The target is A2257_02210, a UPF0102-family protein from a Patescibacteria group bacterium; the sequence shown may be one domain of it. The binder is a 93-residue minibinder. No binding measurement stands behind this note: structures and outcomes alike are computed predictions.

Target sequence: MSDERQKLGRFGEMLACEYLVRHGYKIIDKNYRTRGGEIDIIAQKDETIVFVEVKTRKSGNFGAPEEAIDERKQVKICQTVECYLQSNNLLDREFRLDSIAIVLDVSGKKAKVRHKKDIYIDNY

Starting binder sequence: DDDDLRELYRSLFKLFKKKLKKAKKKGLDTSPFEGLAEAVEEEDVEDLSRDELFKYIIKFIFFIFFIFLDFDPDIDDFDFDDWSVEYDDDDDE

This is the structural model for those sequences.
């Protein structure tokens, strides 16, 4: 169980970086971690810092059970974003939070990549 | 600016070569990817087009995931040309 999830996560991160670079983003950092949380990818588009959460699943799993957007996870992400901005002297930069969802369809021999921009900003 | 793309390419090719060697030592079937390694070694990255760079990058990612990480080992006769990546983003209008 956790082994498959780790493999899917590695795949998703690699493909998300490919997607971001394909669409004009510069990858600044990956797997930025603090004690309070983590950010999968930190990228830049023009003057905007873009924090990216990557979600990867295999098609045909029953319900990727409805992944409720966990408020605790949102708080941790926002805290981690603030930590990064403060630590790098970026407090007056524009930033946003994006998600990249990847669905791997092995039987269809296909990976689908969906990018949602500006999914939520609590504390700017 | 293609500098970020070439950097991604170099990083993934380095990882691909390392994992290809390990996969061979483990006895995994790397035959679908051995021609890829030879082709890339003969290329000067500065001479590759944007489309060529992405084509290689996707192949490196798929090798690492399906062959080296051994995800879904029931795949016989793996063939890159059967696989596709579809992009669906907010920019589509």
């Amino acid at each position: 169980m956790s082994d498959e999830r780790q493999k899917l996560g590695r795949f998703g991160e690699m493909l998300a970086c490919e997607y971001l670079v394909r669409h004009g983003y510069k990858i600044i950092d990956k797997n930025y971690r603090t004690r309070g949380g983590e950010i999968d990818i930190i990228a830049q588009k023009d003057e905007t810092i873009v924090f990216v959460e990557v979600k990867t699943r295999k098609s045909g799993n029953f319900g990727a059970p409805e992944e409720a957007i966990d408020e605790r996870k949102q708080v941790k992400i926002c805290q981690t974003v603030e930590c990064y901005l403060q630590s790098n002297n970026l407090l007056d930069r524009e930033f946003r939070l994006d998600s990249i969802a990847i669905v791997l369809d092995v039987s269809g021999k296909k990976a689908k990549v969906r990018h949602k921009k500006d999914i939520y900003i609590d504390n700017y | 600016d293609d500098d970020d793309l070439r950097e991604l390419y170099r990083s993934l090719f380095k990882l691909f070569k390392k994992k290809l060697k390990k996969a061979k030592k483990k006895g995994l079937d790397t035959s679908p990817f051995e021609g890829l390694a030879e082709a890339v070694e003969e290329e000067d990255v500065e001479d590759l087009s944007r489309d060529e760079l992405f084509k290689y990058i996707i192949k490196f990612i798929f090798f690492i995931f399906f062959i080296f990480l051994d995800f879904d080992p029931d795949i016989d006769d793996f063939d890159f040309d059967d696989w596709s990546v579809e992009y669906d983003d907010d920019d589509d209008e």

The site on the target joins two surfaces. One is helical, running from E4 to H23, with F11, M14, L15 and V21 forming a hydrophobic strip among the charged residues K7, R10, E18 and R22. The other is a strand edge around K109 to V113, rich in lysine. In the starting model, binder helices 1 and 3 cover the helical surface, while binder strand 1 (S84 to D89) pairs with the target's strand edge. Each candidate below is built on the parent, meaning the best design so far, and is compared with it. The starting design is the first parent.

## Candidate 1: V85L

The mutation is V85L, in binder strand 1. In the parent, V85 packs against the target's L15. V85L probably impairs binding, and by a large margin, so V85 stays. The model finds no reliable placement for this candidate, so its new contacts cannot be read. Leucine's extra bulk may be hard to fit beside L15.

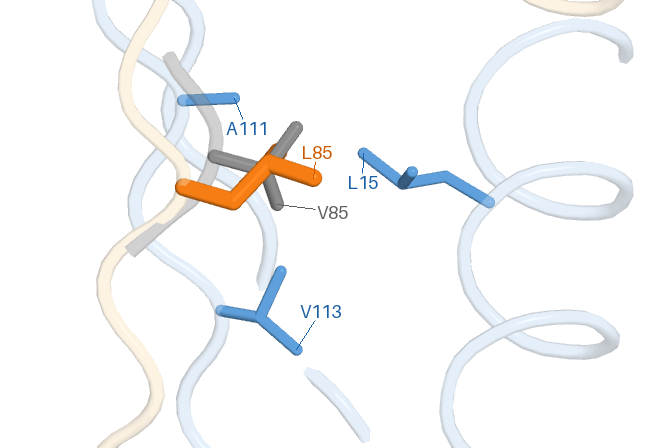
V85L on the binder, with the old side chain in gray, the new one in orange and target residues L15, A111 and V113 in blue. Here and below, any dashes link polar atoms that lie close in one sampled model; the text goes by what most predictions agree on, which may be fewer bonds.

## Candidate 2: D72G

D72G changes a binder loop residue that only grazes the target's V106. With D72G installed, the binder is predicted to prove a far inferior binder, and the parent is kept. G72 has no lasting target contact. Elsewhere I61 gains L15 and E86 gains K112, while F71 loses L104. These small shifts do not explain so large a fall; glycine may make the loop too flexible.

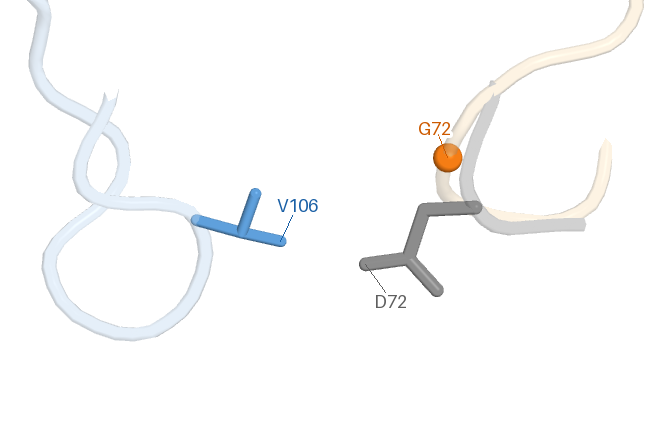
D72G on the binder, near target residue V106.

## Candidate 3: F68D

F68D lies near the end of binder helix 3, where F68 has no steady contact with the target. Following F68D, the target is predicted to be bound better than by the parent, so D68 is carried forward. The new residue forms a salt bridge with the target's R10, packs against K7 and makes a backbone H-bond to K7, replacing the one from L69. L12 gains M14 and I61 gains L15, while D4 loses K26 and F66 loses L104. The likely reason is charge: an acid suits this basic patch better than an idle phenylalanine.

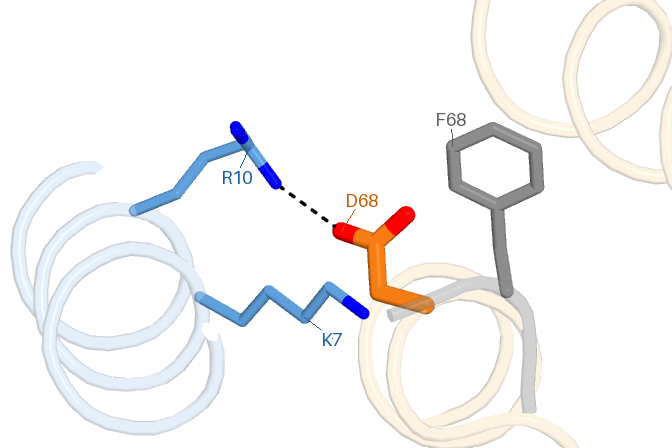
F68D with target residues K7 and R10, the old binder laid onto the new pose.

## Candidate 4: I64V

I64V is in helix 3, where I64 packs against the target's M14. The I64V substitution is predicted to reduce affinity for the target, and I64 is retained. V64 still reaches M14, but F54 loses its contact with V21. Valine is smaller than isoleucine and probably covers less hydrophobic surface.

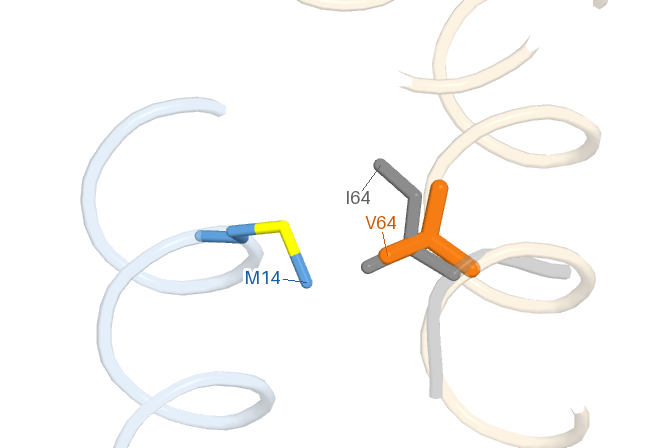
I64V on the binder, beside target residue M14.

## Candidate 5: D4Y, K19R, D68S, D89S

Four mutations arrive together. In the parent, D4 (helix 1) only brushes K26, K19 (helix 1) sits near the like-charged R10, D68 holds K7 and R10, and D89 (strand 1) lies at the margin of H23. With all four in place, predicted binding falls steeply, and none is kept. S68 retains the backbone H-bond and packing to K7 but not the salt bridge to R10. Y4 grazes V21, R19 has no steady contact, S89 sits loosely near Y19 and H115, and D91 gains packing on K117. Three acids are lost opposite a basic surface, a plausible cause, though the set cannot apportion blame.

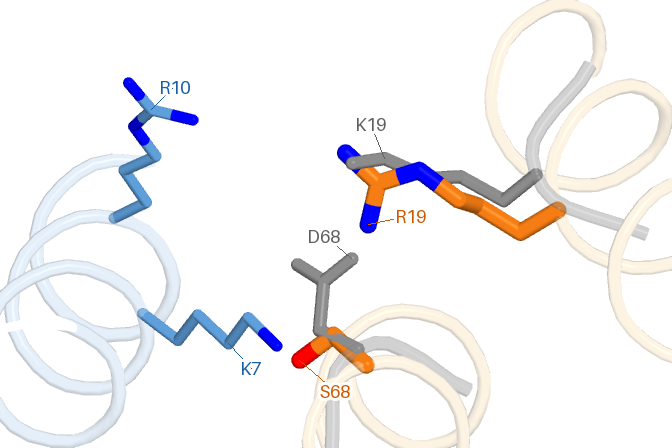
D68S and K19R on the binder, with target residues K7 and R10.

## Candidate 6: D4A

D4A tests helix 1 alone at position 4, where D4 has only a marginal approach to the target's K26. D4A probably makes no real difference to binding, and the parent keeps D4. A4 lies loosely near V21; L69 gains E4, and D88 loses its salt bridge with R114. With so weak a contact at the outset, there was probably little to lose.

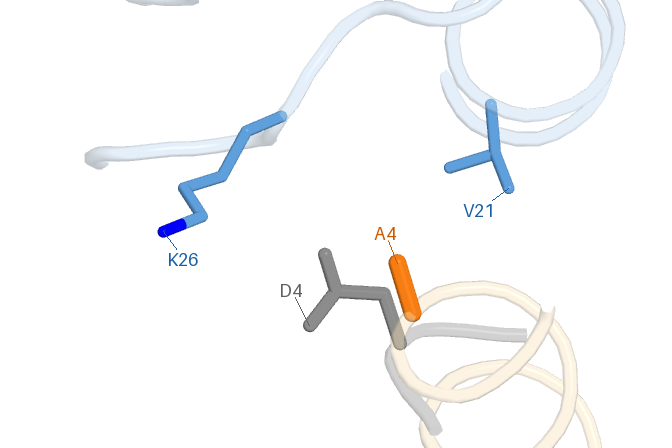
D4A on the binder, with target residues V21 and K26.

## Candidate 7: W83Y

W83Y is in the loop leading into strand 1, where W83 packs against the target's V106 and K109. With W83Y installed, the binder is predicted to prove an equivalent binder; W83 remains in the parent. Y83 keeps K109 but not V106. F62 gains K109, and D88 loses R114. A smaller aromatic ring apparently still gives K109 enough cover.

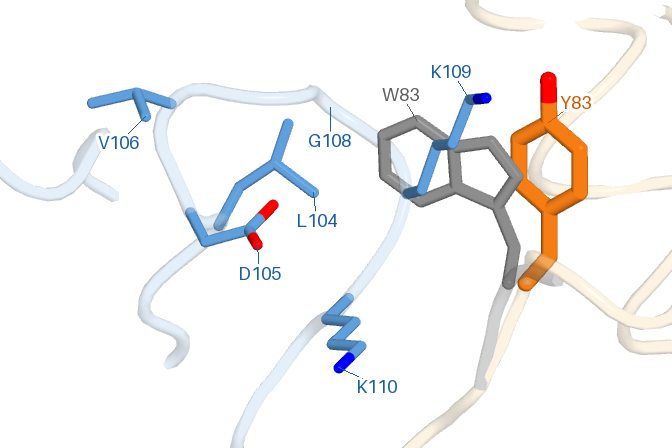
W83Y on the binder, with target residues L104 to V106 and G108 to K110.

## Candidate 8: L12H, I61V, L69M, Y87M

In the parent, L12 (helix 1) packs on M14, I61 (helix 3) on F11, M14, L15 and E18, and L69 (helix 3) only skims E4 and K7. Y87 (strand 1) H-bonds to E18 and R22 and packs on Y19, R22 and V113. Following this set, the target is predicted to be bound far worse than by the parent, which stands. H12 keeps M14, V61 loses E18, and M69 now packs on E4 and K7, but M87 touches only Y19. F54, F65 and V85 each lose a contact too. Methionine cannot replace tyrosine's H-bonds, which may contribute, though no single mutation is isolated.

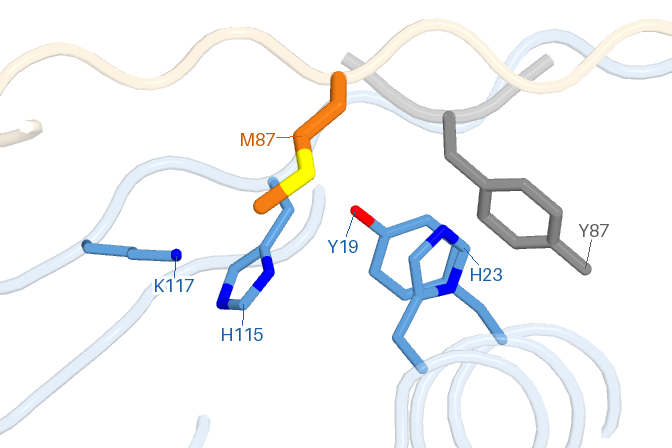
Y87M with target residues Y19, H23, H115 and K117, the old binder laid onto the new pose.

## Candidate 9: I61L, D68Q, D76E, W83Y

Here I61 packs on F11, M14, L15 and E18, D68 engages K7 and R10, D76 (loop) has no steady contact, and W83 packs on V106 and K109. The combined substitution is predicted to reduce affinity for the target greatly, and the parent is unchanged. The model gives no trustworthy pose, so no new contacts can be described. W83Y alone was neutral, which points to the other mutations or to the combination; losing the negative charge at 68 is one candidate cause.

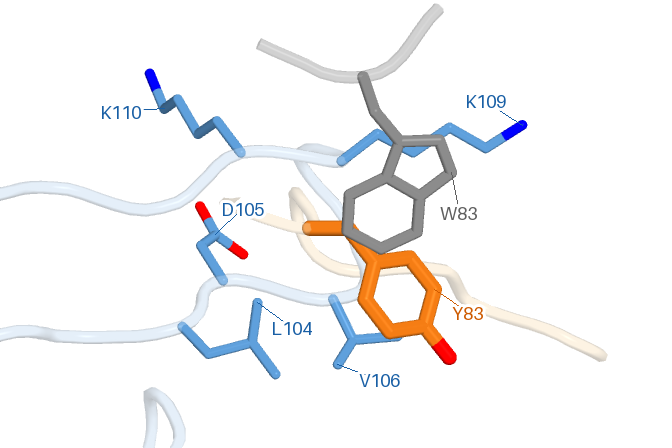
W83Y with target residues L104 to V106, K109 and K110, the variant laid onto the earlier design's pose.

## Candidate 10: I64M

I64M returns to helix 3, where I64 packs against M14. With I64M in place, predicted binding falls, and isoleucine stays. M64 still packs on M14, and F71 gains V106, but F65 loses K7. Methionine is unbranched and more flexible, so it may fill this spot less well.

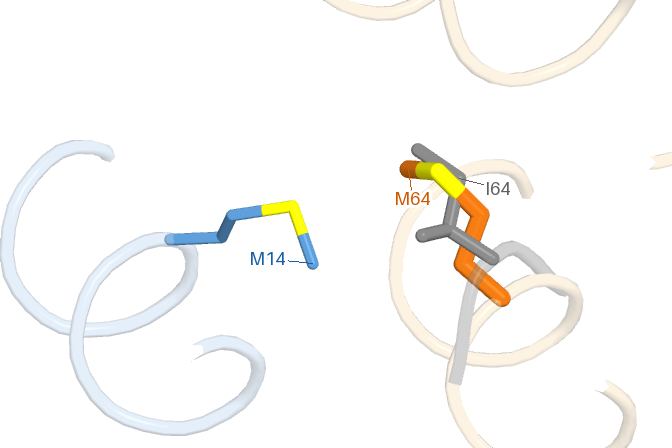
I64M on the binder, beside target residue M14.

## Candidate 11: D4S, L8R, F54I, I61W

D4 only grazes K26. L8 (helix 1) packs on E18 and V21, F54 (helix 3) on E18, V21 and R22, and I61 on F11, M14, L15 and E18. The set probably impairs binding severely, and nothing is carried forward. No dependable pose emerges, so the individual effects are unreadable. A charged arginine replacing leucine beside V21 is a plausible problem, but not an isolated one.

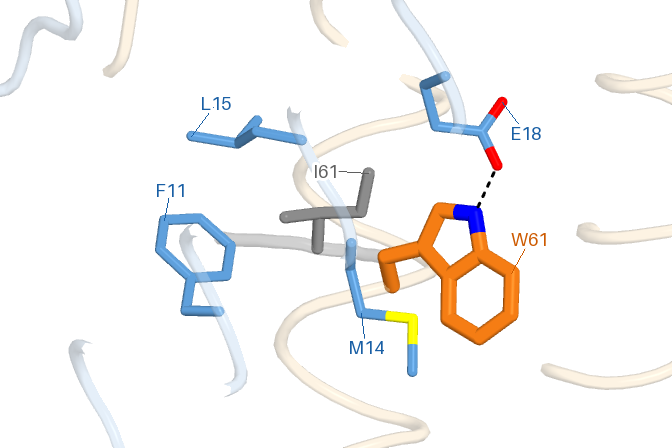
I61W on the binder, with target residues F11, M14, L15 and E18.

## Candidate 12: D68N

D68N changes one residue in helix 3. D68 makes a backbone H-bond to K7, packs on K7 and forms a salt bridge with R10. With D68N installed, the binder is predicted to prove an inferior binder, so D68 stays. N68 keeps both K7 contacts but loses the salt bridge, while L69 gains E4 and D82 gains packing on K109. Asparagine is nearly the same size but uncharged, so the missing charge is the likely reason.

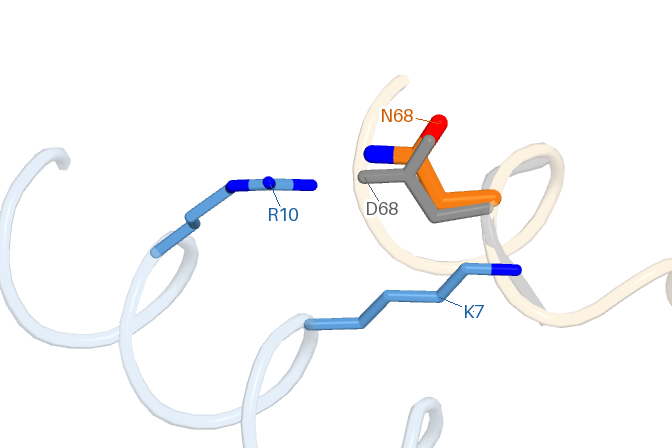
D68N on the binder, with target residues K7 and R10.

## Candidate 13: S11E, R50K, L69M, W83L

S11 (helix 1) has no steady contact, the R50 side chain (helix 3) H-bonds to the backbone of R22, L69 skims E4 and K7, and W83 packs on V106 and K109. Following these four mutations, the target is predicted to be bound better than by the parent, and all four are carried forward. E11 forms a salt bridge with K30, and M69 packs on E4 and K7. K50 loses its contact, and L83 keeps only K109. F62 gains K109 and F66 gains G108. The new acid facing K30 may help, but credit belongs to the set.

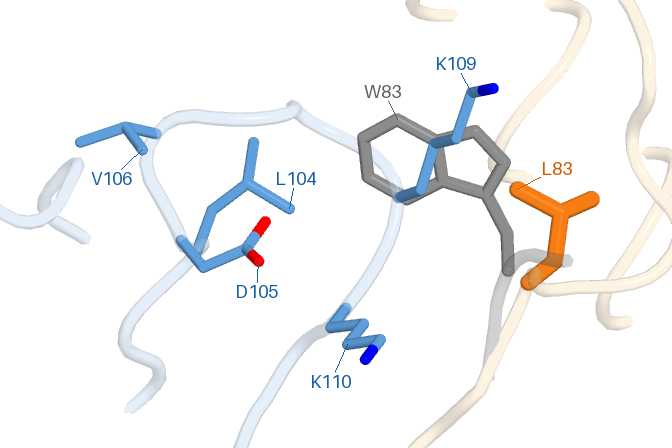
W83L on the binder, with target residues L104 to V106, K109 and K110.

## Candidate 14: I61A, F65H, I67V, D70G

I61 packs on F11, M14, L15 and E18, and F65 (helix 3) on K7, L8, F11 and L104. I67 (helix 3) and D70 (loop) have no steady contact. The combined substitution is predicted to reduce affinity for the target sharply, and the parent holds. The pose shifts: A61 retains only F11, H65 only L104, and V67 and G70 touch nothing steadily. Lost hydrophobic surface is the likely reason, though the shares of I61A and F65H are unresolved.

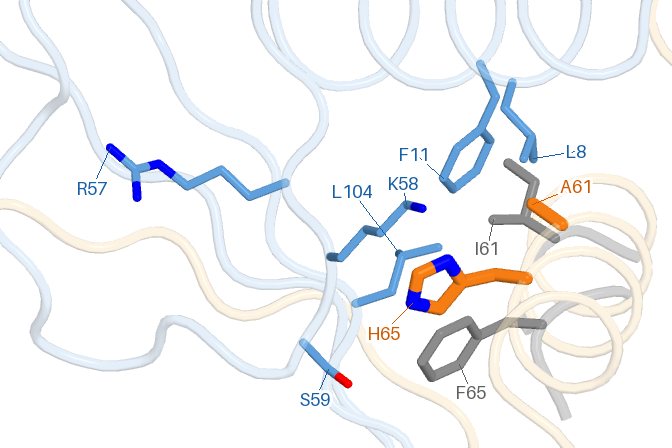
F65H and I61A with target residues L8, F11, R57 to S59 and L104, the old binder laid onto the new pose.

## Candidate 15: A39R

A39R is in binder helix 2, where A39 has no steady target contact. With A39R in place, predicted binding stays level, and A39 is retained. R39 makes no steady contact either, so its added size and charge probably go unnoticed by the target.

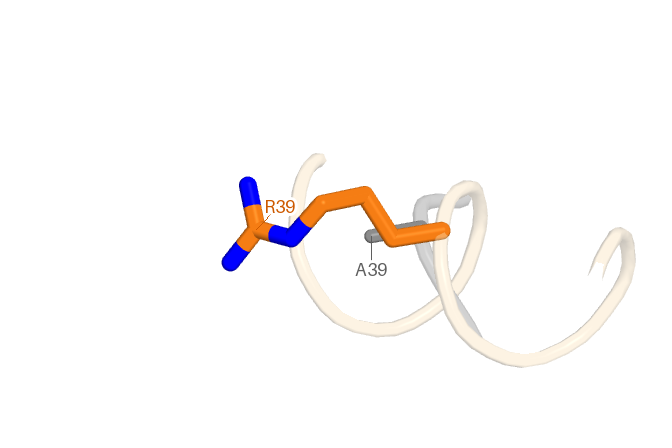
A39R on the binder, with no target residue close enough to be drawn.

## Candidate 16: L8Q, D68F, M69L, E93D

L8 packs on E18 and V21, D68 holds K7 and R10, M69 packs on E4 and K7, and E93 (loop) just reaches H23. Together the mutations probably impair binding badly, and the parent keeps all four residues. Q8 and L69 preserve their predecessors' contacts, and F68 keeps K7 but not the R10 salt bridge. D93 makes no steady contact, E11 loses K30 and L12 loses M14. The lost charge at 68 is a likely contributor, not a proven sole cause.

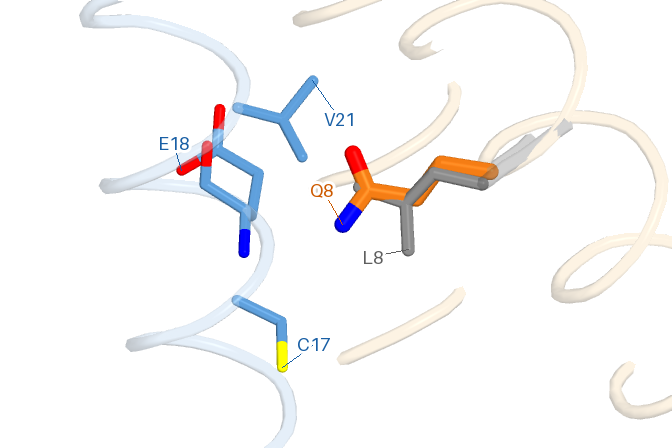
L8Q on the binder, with target residues C17, E18 and V21.

## Candidate 17: D91E

D91E is in the binder's C-terminal loop, where D91 makes a backbone H-bond to K117. With D91E installed, the binder is predicted to prove an equivalent binder, and D91 stays. E91 has no steady contact, so the lost H-bond apparently matters little while the negative charge remains.

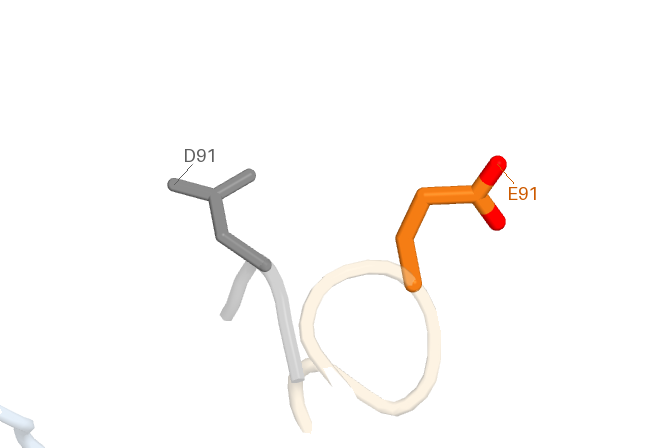
D91E with the old binder laid onto the new pose and no target residue close enough to be drawn.

## Candidate 18: E11N, S84H, D91E, E93R

E11 forms a salt bridge with K30, S84 (strand 1) pairs backbone to backbone with K109 and A111, D91 H-bonds to K117 through its backbone, and E93 just reaches H23. Following this set, the target is predicted to be bound as well as by the parent, which is unchanged. N11 and R93 have no steady contact, H84 keeps the strand pairing, and E91 packs on and forms a salt bridge with K117. That new salt bridge may offset the one lost at 11.

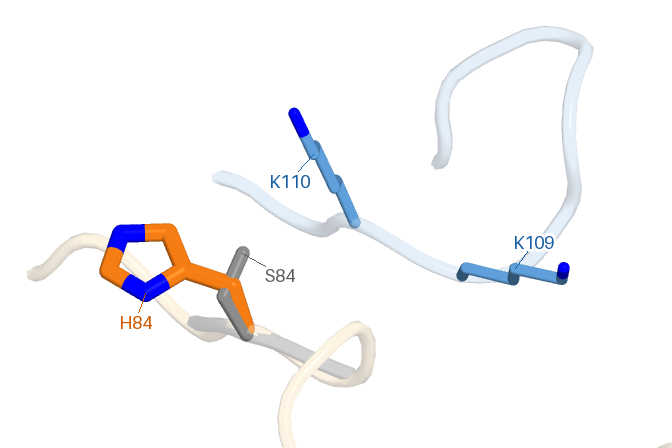
S84H on the binder, with target residues K109 and K110.

## The best design

The best design is the parent set by candidate 13: the starting sequence with S11E, R50K, F68D, L69M and W83L. It is predicted to bind far better than the start.

Final binder sequence: DDDDLRELYRELFKLFKKKLKKAKKKGLDTSPFEGLAEAVEEEDVEDLSKDELFKYIIKFIFFIFFIDMDFDPDIDDFDFDDLSVEYDDDDDE

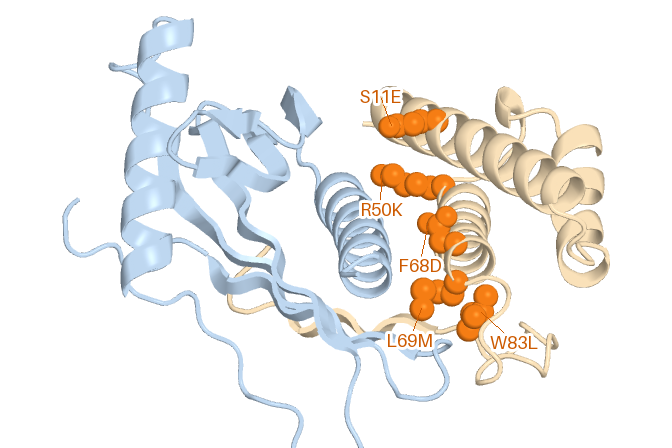
The whole final complex, with the target in pale blue, the binder in pale orange and the side chains that differ from the start as orange spheres.

## What this target wants from a binder

The predictions favor a hydrophobic helix face against F11, M14, L15 and V21. Isoleucine at 64 is the best supported choice, since valine and methionine each do worse alone. Isoleucine at 61 and phenylalanine at 65 look important too, but they were changed only within groups. Valine suits 85, where leucine alone is costly.

Next to that face, the predictions favor an acid at 68, within reach of K7 and R10. Phenylalanine and asparagine both fare worse there in single swaps, and every group that removes the acid falls far. Tyrosine at 87, with H-bonds to E18 and R22, appears worth keeping, though its only replacement came in a group. D72 also looks worth keeping, for reasons the contacts do not show.

Other positions are more forgiving. Alanine at 4, arginine at 39, tyrosine at 83 and glutamate at 91 are each neutral alone. Glutamate at 11 can reach K30, but its own value is unproven. Strand pairing with K109 to V113 runs through the backbone, and histidine at 84 preserves its part of it. What the predictions advise against is trimming or reshaping the hydrophobic core, and giving up the negative charge that faces R10.